# Antibody variants against the toxin RelE

The target was the addiction module toxin RelE from Micrococcales: MKPLDFSPLADEKWAYIVEHDRKLAEAIDPVFDRIESGALPGQMFDNHARFTTVRVHGRDEICAVVWEVKDDHLYVVYVGRSPVS

The starting binder was an antibody Fv: VH: QVQLVQSGAEVKKPGASVKVSCKASGYTFSFYSMSWVRQAPGQGIEWMGWINSKSGNTNYAQKVQGRVTMTTDRSTSTAYMDLRSLRSDDTAVYYCARGAPARSLDFGNPYGLQVWGQGTTVTVSS VL: DVVMTQSPLSLPVTLGQPASISCRSSQSLLNSNGNNNLNWFQQRPGQSPRRLIYKASNRDSGVPDRFSGSGSGTDFTLKISRVEAEDVGFYYCMQNLNGLYTFGGGTKVEIK

This is the structural model for those sequences.
């Protein structure tokens, strides 16, 4: 199990979500746990990044988590609204 | 609303230990870290450390390293600060203050240390 | 090892007049995101500290607009444009650059 770390951008987005959208934060937080434990390998994204999508039940918006696998840690580079239109 | 309620005042002898509690309400406890600070009578504020309530990871100020243990109980939304080997210069008001969101590094975060407990007076006298 | 130095230690002011408190850090508090990791706190007699300013210049909700913060890098200032009786107490700057917090020594504001 590799520790999970955050880019400065992802860190700011996560802090904002926790403060302003509790239901979204509650939906995303278990995803971070599953990534960290290795239970969620994600789908391949460009440049060896991986991603998954997250929805809050009853809401239309789709959020994404994008991370990279490094030698000694996992590195979240994006959390927020999915870039897919 | 968001509240931090601390345990009551303590009177201790040198060499004893004290454990101060800080019960959180009005927010998701595991989403934020908790900091502890103290203020000796007539003196300024001294930061003691923080605990990440999600991971249990801690970071302690050098002055109290080795004598302090910070813990949380997520089932009761309560943070604890245990200070051992008490000395008379540990006499202070001890505060908990909600830190930045957990998983975030606590750098310039607009949400950290915005909410404070009421304080717990700890008196250490022989 | 960030050292925070406040001046003055004591600041007697006349009601209705401006007040200015200085805070200097031993190293730059500007992070890679362009944010200054400098906060200002007020502590009224007998009360818990209250944050007034974060990121050097942003007022917290409910803080009167007579309070303003300025500065960048190593030199920071808290100003009160017109001091009111309720502004009596101690003021502290605090850095939070590297996950270790350091408070300045404090400035006592009192009515002369």
């Amino acid at each position: 199990m590799k520790p999970l770390d955050f880019s400065p951008l992802a860190d700011e987005k996560w802090a904002y979500i926790v403060e302003h959208d509790r239901k979204l934060a509650e939906a995303i937080d278990p995803v971070f746990d599953r990534i960290e434990s290795g239970a969620l390998p994600g789908q391949m994204f460009d440049n060896h990044a991986r991603f998954t999508t997250v929805r809050v039940h009853g809401r239309d918006e789709i959020c994404a988590v994008v991370w990279e696998v490094k030698d000694d840690h996992l590195y979240v580079v994006y959390v927020g609204r999915s870039p897919v239109s | 609303q968001v509240q931090l309620v601390q345990s009551g005042a303590e009177v201790k002898k040198p060499g004893a230990s004290v454990k101060v509690s800080c019960k959180a309400s009005g927010y998701t406890f595991s989403f934020y870290s908790m900091s502890w600070v103290r203020q000796a009578p007539g003196q300024g504020i001294e930061w003691m450390g923080w605990i990440n309530s999600k991971s249990g990871n801690t970071n302690y100020a050098q002055k109290v390293q080795g004598r302090v243990t910070m813990t949380t109980d997520r089932s009761t939304s309560t943070a604890y600060m245990d200070l051992r080997s008490l000395r008379s210069d540990d006499t202070a008001v001890y505060y908990c203050a909600r830190g930045a969101p957990a998983r975030s590094l606590d750098f310039g975060n607009p949400y950290g240390l915005q909410v404070w407990g009421q304080g717990t007076t700890v008196t250490v006298s022989s | 090892d960030v050292v925070m130095t406040q001046s003055p230690l004591s600041l007697p002011v006349t009601l209705g007049q401006p007040a200015s408190i200085s805070c200097r850090s031993s190293q730059s508090l500007l992070n890679s995101n362009g944010n200054n990791n400098l906060n200002w706190f007020q502590q009224r007699p007998g009360q818990s500290p209250r944050r007034l300013i974060y990121k050097a210049s942003n007022r917290d909700s409910g803080v009167p607009d007579r309070f303003s913060g300025s500065g960048s890098g190593t030199d920071f200032t808290l100003k009160i444009s017109r001091v009111e009786a309720e502004d009596v107490g101690f003021y502290y700057c605090m850095q939070n650059l590297n996950g270790l917090y350091t408070f300045g020594g404090g400035t006592k504001v009192e009515i002369k």

The site was largely helical and rich in acidic residues. Heavy Phe31 in CDR-H1 lay against target Val18, Ala25, Glu26 and Asp29. In CDR-H3, heavy Arg103 rested on target Phe6, Trp14 and Phe32 and, like heavy Lys54 in CDR-H2, formed salt bridges with Asp29 and Asp33. Heavy Tyr32, heavy Arg98 and heavy Tyr111 met target Glu19, while the light chain reached target Pro8 and Glu12.

All structures and changes in binding described here came from computation, and none was measured. Numbering is sequential along each chain and follows no antibody scheme. Binder residues are marked heavy or light, and all others belong to the target. Each variant was made from the template, meaning the best design up to that point, and compared with it.

## CDR-L1 and CDR-H3 around target Asp11

Valine in place of heavy Pro101, together with arginine in place of light Asn33, was predicted to strengthen binding. The valine covered target Ala15 and Val18, as the proline had. In CDR-L1, the asparagine had touched Pro8 and hydrogen-bonded to Glu12. The arginine kept Pro8, bonded to the backbone of Phe6 and lay against Asp11 in a salt bridge. Elsewhere, heavy Thr28 gained hydrogen bonds to Arg22 and Glu26, and heavy Tyr111 reached Tyr16. A positive charge plausibly suited this acidic edge, but neither replacement was tested alone. Both were carried forward in the new template.

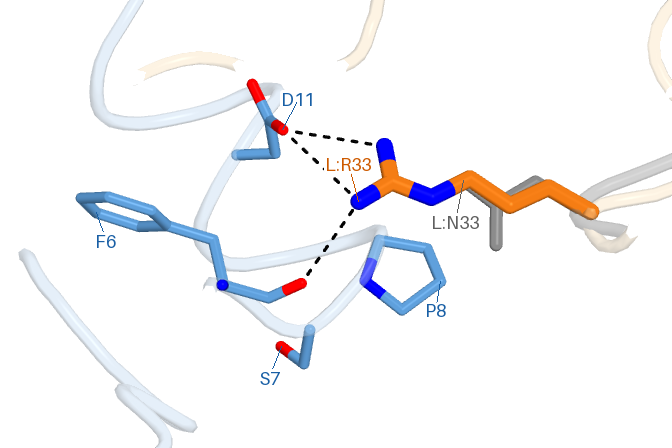
Arginine (orange) in place of light Asn33 (gray) is shown with target Phe6, Ser7, Pro8 and Asp11 (blue), with the old binder laid onto the new pose. Only one of the repeated predictions is pictured each time, with dashes for its possible hydrogen bonds; some don't hold up in repeat predictions, and the text doesn't count them.

Arginine in place of heavy Ser104 was predicted to be deleterious. The serine's hydrogen bond to target Asp11 gave way to packing and a salt bridge, but light Arg33 stopped packing against that aspartate, and heavy Tyr111 lost Tyr16. The arginines may have crowded each other around the same partner. The template kept its serine.

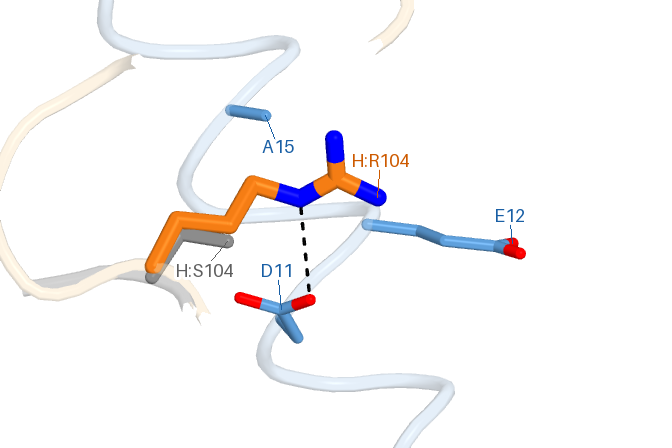
Arginine in place of heavy Ser104 is shown with target Asp11, Glu12 and Ala15.

With asparagine in place of heavy Asp106, the predicted effect was neutral. The aspartate had only grazed target Asp11, whereas the uncharged amide hydrogen-bonded to it. Meanwhile, the backbone of heavy Ala102 lost its hydrogen bond to Trp14. The gain and loss may have offset each other, or both may have mattered little. The replacement was not kept.

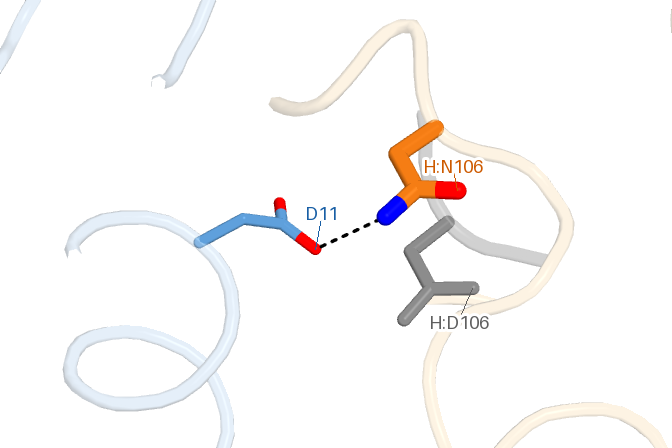
Asparagine in place of heavy Asp106 is shown with target Asp11.

## The target helix from Ala15 to Arg22

A variant with isoleucine in place of heavy Thr28 and valine in place of heavy Tyr111 was predicted to weaken binding. Lacking a hydroxyl, the isoleucine merely leaned on target Arg22, where the threonine had hydrogen-bonded to Arg22 and Glu26. The tyrosine had spanned Ala15, Tyr16, Glu19 and His20, but the valine made no lasting contact. Among other shifts, heavy Val101 traded Val18 for Trp14, and heavy Leu105 reached Pro3 and Leu4. Losing the broad ring was a plausible cost, though the replacements were not separated. Neither was retained.

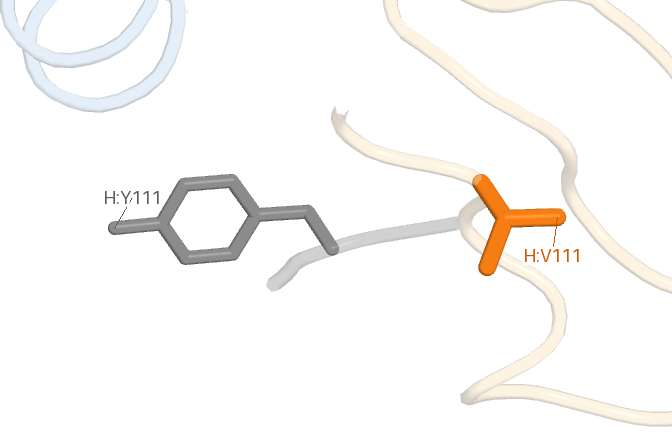
Valine in place of heavy Tyr111 is shown with the old binder laid onto the new pose and no target residue near enough to draw.

Arginine in place of heavy Tyr111 was predicted to be strongly deleterious. Of the tyrosine's partners, it kept only target Glu19, with which it formed a salt bridge. Heavy Tyr32 and heavy Arg98 lost their own bonds to that glutamate, and heavy Asp106 came near the like charge of Asp11. The new charge apparently displaced existing partners while giving up the ring's coverage of the helix, and the tyrosine stayed.

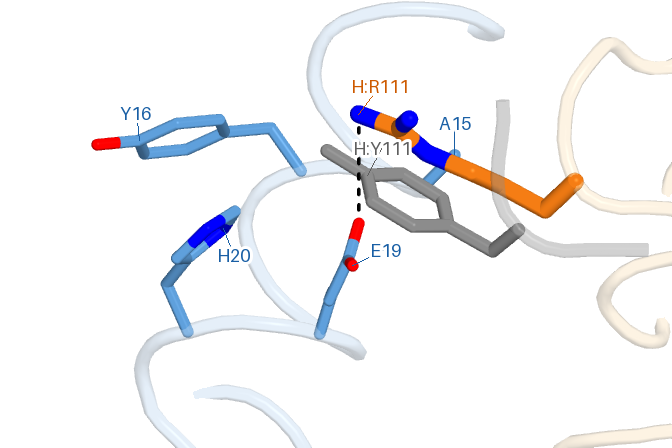
Arginine in place of heavy Tyr111 is shown with target Ala15, Tyr16, Glu19 and His20.

Binding was predicted to weaken sharply with serine in place of heavy Gly26 and valine in place of heavy Tyr27. Both original residues had only brushed target Arg22. The serine made no stable contact, the valine packed against Arg22, and heavy Thr28 exchanged its hydrogen bonds for packing there. Heavy Asp106 again approached Asp11. Glycine permits unusual backbone angles and aromatic rings often brace loops, so the pair may have disturbed the shape of CDR-H1. The template was unchanged.

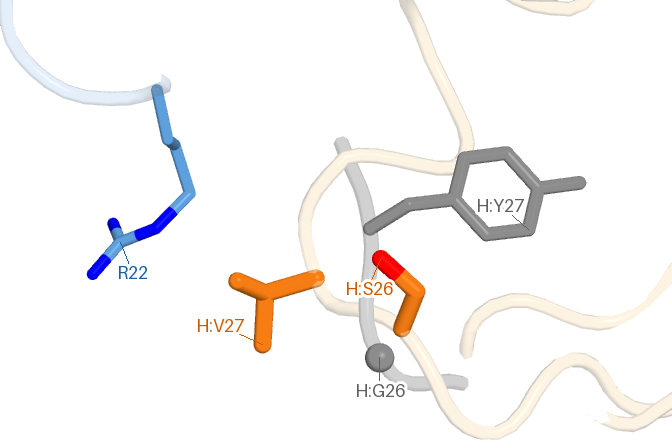
Serine in place of heavy Gly26 and valine in place of heavy Tyr27 are shown with target Arg22.

Valine in place of heavy Thr28, combined with proline in place of heavy Val101, was predicted to be neutral. Packing against target Arg22 replaced the threonine's hydrogen bonds, the proline touched Ala15 but not Val18, and heavy Ala102 lost its backbone bond to Trp14. Unless the replacements compensated for each other, neither original side chain was essential, and loss of the threonine's bonds alone was an unlikely explanation for the preceding variant. The pair was not adopted.

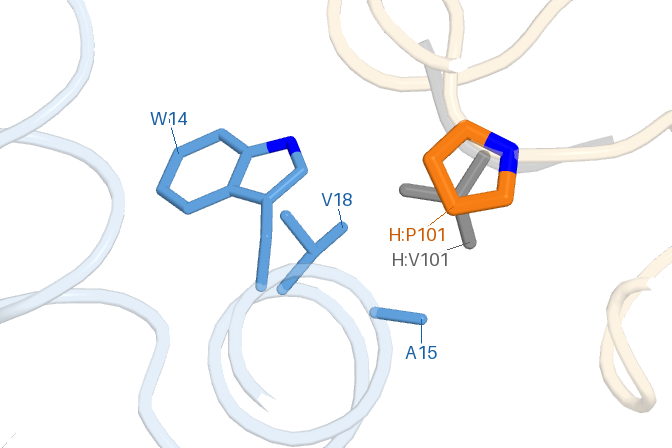
Proline in place of heavy Val101 is shown with target Trp14, Ala15 and Val18.

## CDR-H3 and the target's carboxylates

Lysine in place of heavy Arg103 was predicted to weaken binding greatly. In the template, the arginine lay against target Phe6, Trp14 and Phe32, hydrogen-bonded to the backbone of Asp29, and formed salt bridges with Asp29, Asp33 and Glu36. Lysine retained only Phe6, Phe32 and the bridge to Asp33. Charge alone seemed insufficient, probably because a flat guanidinium group can cover rings and donate hydrogen bonds in a way that a compact amine cannot. The arginine remained.

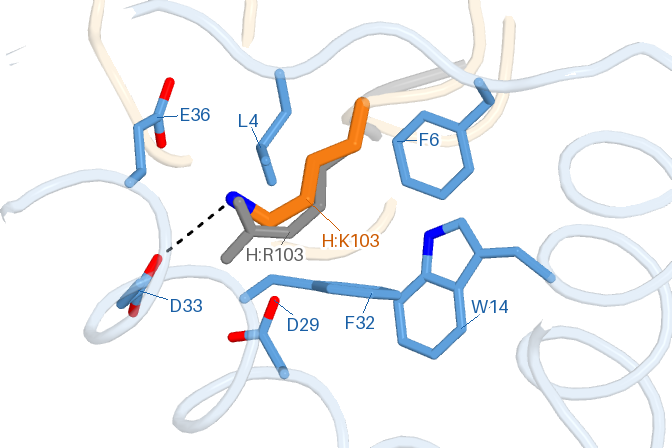
Lysine in place of heavy Arg103 is shown with target Phe6, Trp14, Asp29, Phe32, Asp33 and Glu36.

For aspartate in place of heavy Ser104, the predicted effect was deleterious. A hydrogen bond to target Asp11 became a close approach between negative charges, which probably repelled each other. Since arginine had also fared worse here, the position appeared to suit a small, uncharged hydrogen-bond donor, and serine was kept.

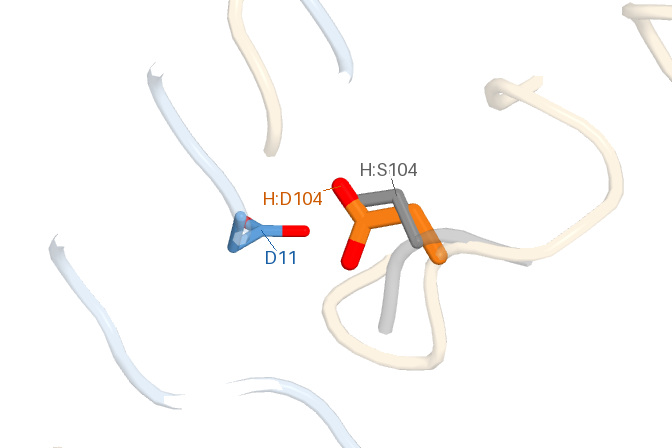
Aspartate in place of heavy Ser104 is shown with target Asp11.

## CDR-H1 near target Val18 and Ala25

Isoleucine in place of heavy Thr28 and arginine in place of heavy Phe31 were together predicted to be strongly deleterious. The variant removed the hydroxyl that bonded to target Arg22 and Glu26, along with the ring that covered Val18, Ala25, Glu26 and Asp29. It could not be placed reliably on the target, so no new contacts could explain the result, and it was set aside.

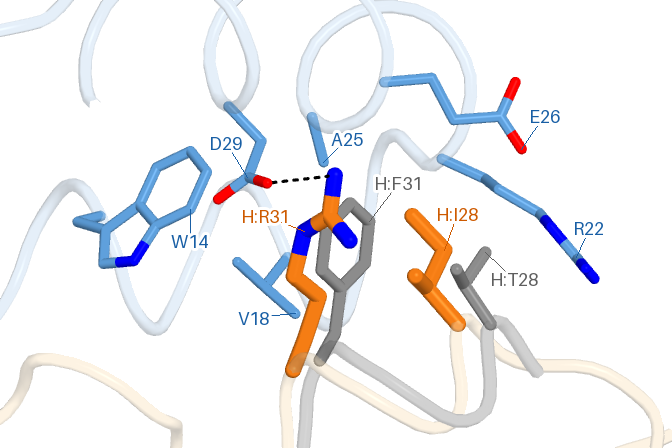
Isoleucine in place of heavy Thr28 and arginine in place of heavy Phe31 are shown with target Val18, Arg22, Ala25, Glu26 and Asp29.

On its own, alanine in place of heavy Phe31 was predicted to weaken binding severely. Its methyl group scarcely reached target Val18 and made none of the ring's contacts with Ala25, Glu26 or Asp29. Light Arg33 also lost its packing against Asp11. The large nonpolar ring probably filled a space that alanine left open, and the template kept it.

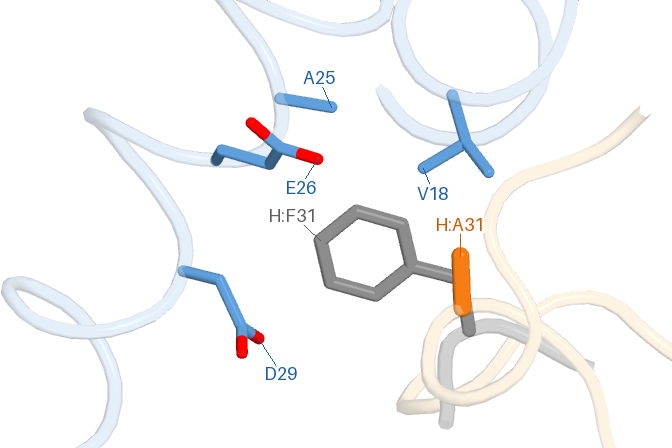
Alanine in place of heavy Phe31 is shown with target Val18, Ala25, Glu26 and Asp29.

Arginine in place of heavy Ser33 was predicted to be beneficial. Neither residue touched the target consistently, and heavy Ala102 lost its backbone bond to Trp14, so the contacts did not explain the gain. Longer-range attraction to the acidic site was one possibility. This variant became the template.

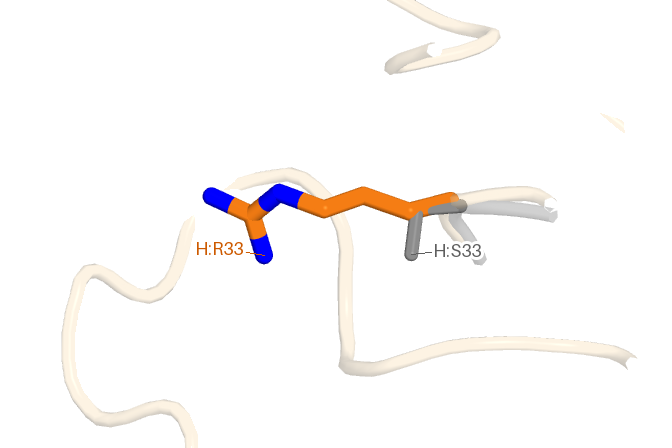
Arginine in place of heavy Ser33 is shown with no target residue near enough to draw.

## CDR-H3 and CDR-H1 across the helical face

With tyrosine in place of heavy Arg103, binding was predicted to weaken greatly. The ring packed against target Leu4, Phe6 and Phe32 and hydrogen-bonded to Asp29 and Asp33. However, the arginine's salt bridges and its contact with Trp14 were gone, and heavy Tyr111 lost Tyr16. Taken with the lysine variant, this suggested that the position needed both a flat group and a positive charge. The template stood.

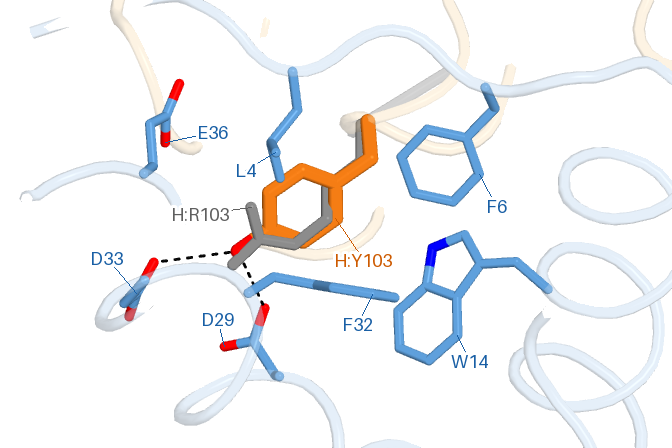
Tyrosine in place of heavy Arg103 is shown with target Leu4, Phe6, Trp14, Asp29, Phe32, Asp33 and Glu36.

Pairing methionine in place of heavy Phe31 with histidine in place of heavy Arg103 was predicted to be highly deleterious. No dependable binding arrangement emerged, leaving the new contacts unknown. Methionine lacked the ring that had covered target Val18 and Ala25, and the shorter, mostly uncharged histidine was unlikely to reproduce the salt bridges. Their separate effects were unresolved, and neither was kept.

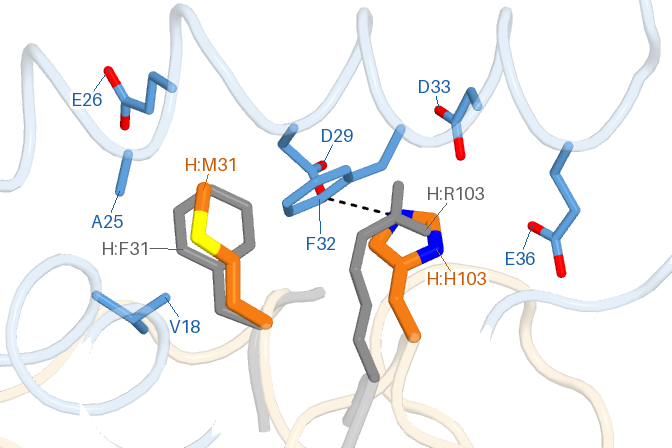
Methionine in place of heavy Phe31 and histidine in place of heavy Arg103 are shown with target Val18, Ala25, Asp29, Phe32, Asp33 and Glu36.

Glutamine in place of both heavy Tyr32 and heavy Asn109 was predicted to weaken binding sharply. The tyrosine had rested on target Val18 and hydrogen-bonded to Glu19, while the asparagine had only skimmed Ala15. The tyrosine had more to lose, but the modelled complex was too uncertain to interpret and neither replacement was isolated. Both were dropped.

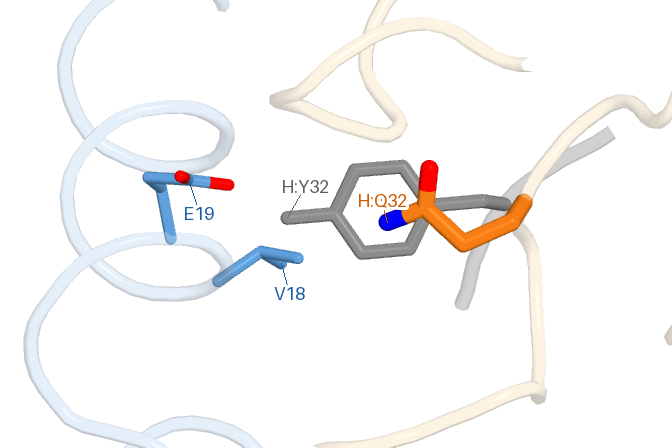
Glutamine in place of heavy Tyr32 is shown with target Val18 and Glu19, with the variant laid onto the earlier design's pose.

Tyrosine in place of heavy Phe31 was predicted to be strongly deleterious. Although it added only a hydroxyl, the variant had no reliable placement. That group might have been hard to accommodate where the ring met target Val18, Ala25, Glu26 and Asp29, but no contacts were available to confirm this. Phenylalanine was retained.

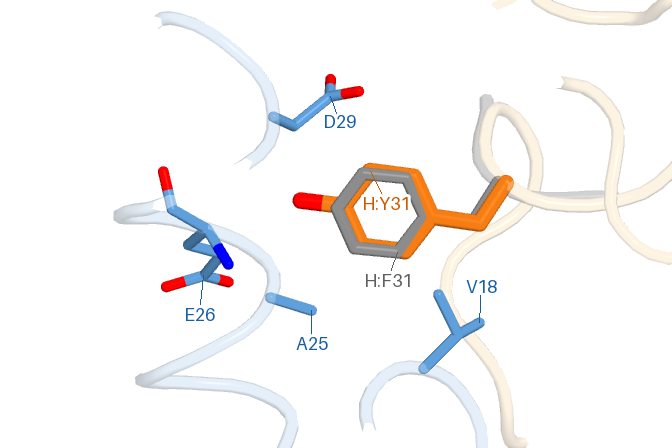
Tyrosine in place of heavy Phe31 is shown with target Val18, Ala25, Glu26 and Asp29.

A large weakening of binding was predicted for valine in place of heavy Phe31. The variant's position on the target was uncertain, so its contacts could not be compared with the ring's. Like alanine, valine was probably too short to span the surface from target Val18 to Asp29, despite being nonpolar. It was not carried forward.

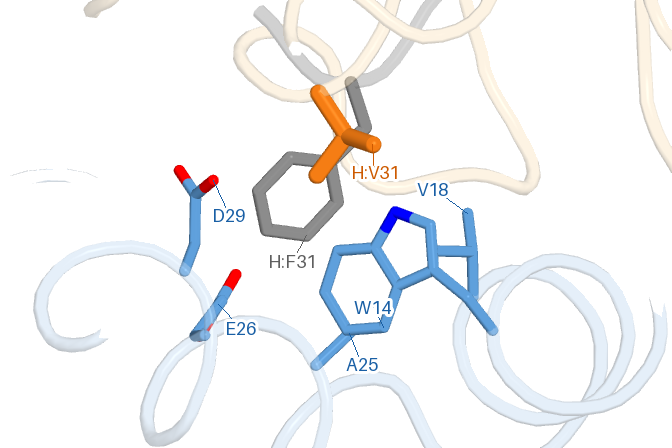
Valine in place of heavy Phe31 is shown with target Trp14, Val18, Ala25, Glu26 and Asp29.

## The whole interface

The best design carried arginine in place of heavy Ser33, valine in place of heavy Pro101 and arginine in place of light Asn33. Together these were predicted to strengthen binding greatly over the start, and the interface was modelled with confidence.

Its sequence was: VH: QVQLVQSGAEVKKPGASVKVSCKASGYTFSFYRMSWVRQAPGQGIEWMGWINSKSGNTNYAQKVQGRVTMTTDRSTSTAYMDLRSLRSDDTAVYYCARGAVARSLDFGNPYGLQVWGQGTTVTVSS VL: DVVMTQSPLSLPVTLGQPASISCRSSQSLLNSRGNNNLNWFQQRPGQSPRRLIYKASNRDSGVPDRFSGSGSGTDFTLKISRVEAEDVGFYYCMQNLNGLYTFGGGTKVEIK

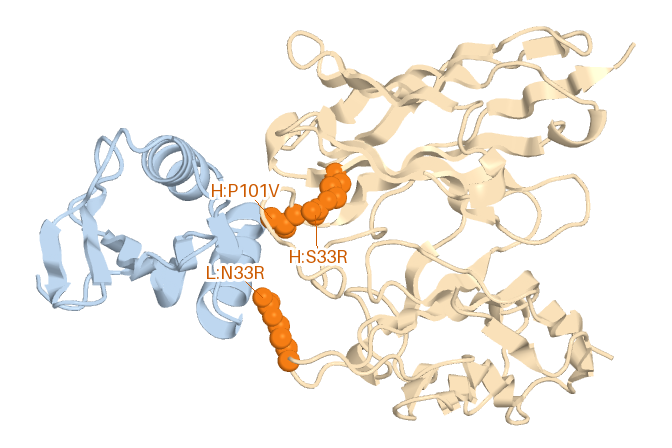
The whole final complex is shown with the target in pale blue, the binder in pale orange and the side chains that differ from the start as orange spheres.

The predictions favored a binder that met this acidic surface with well-placed positive charges and covered its helices with aromatic rings. The clearest preferences were arginine at heavy 103, between the target's aromatic cluster and carboxylates, phenylalanine at heavy 31 over target Val18 and Ala25, and tyrosine at heavy 111 along target Ala15 to His20. Heavy Tyr32 and heavy Arg98 held Glu19, and heavy Lys54 paired with Asp29 and Asp33, though none of these was varied alone. Near target Asp11, the favored arrangement was a small, neutral serine at heavy 104 with arginine at light 33, whose benefit was seen only alongside heavy Val101. Arginine was also favored at heavy 33, without steady contact.

The predictions argued against shrinking or hydroxylating heavy Phe31, imitating heavy Arg103 by charge or flatness alone, and replacing heavy Gly26 and heavy Tyr27 together. They also disfavored an acid at heavy 104, and arginine at heavy 104 or heavy 111, where the target's carboxylates already had partners.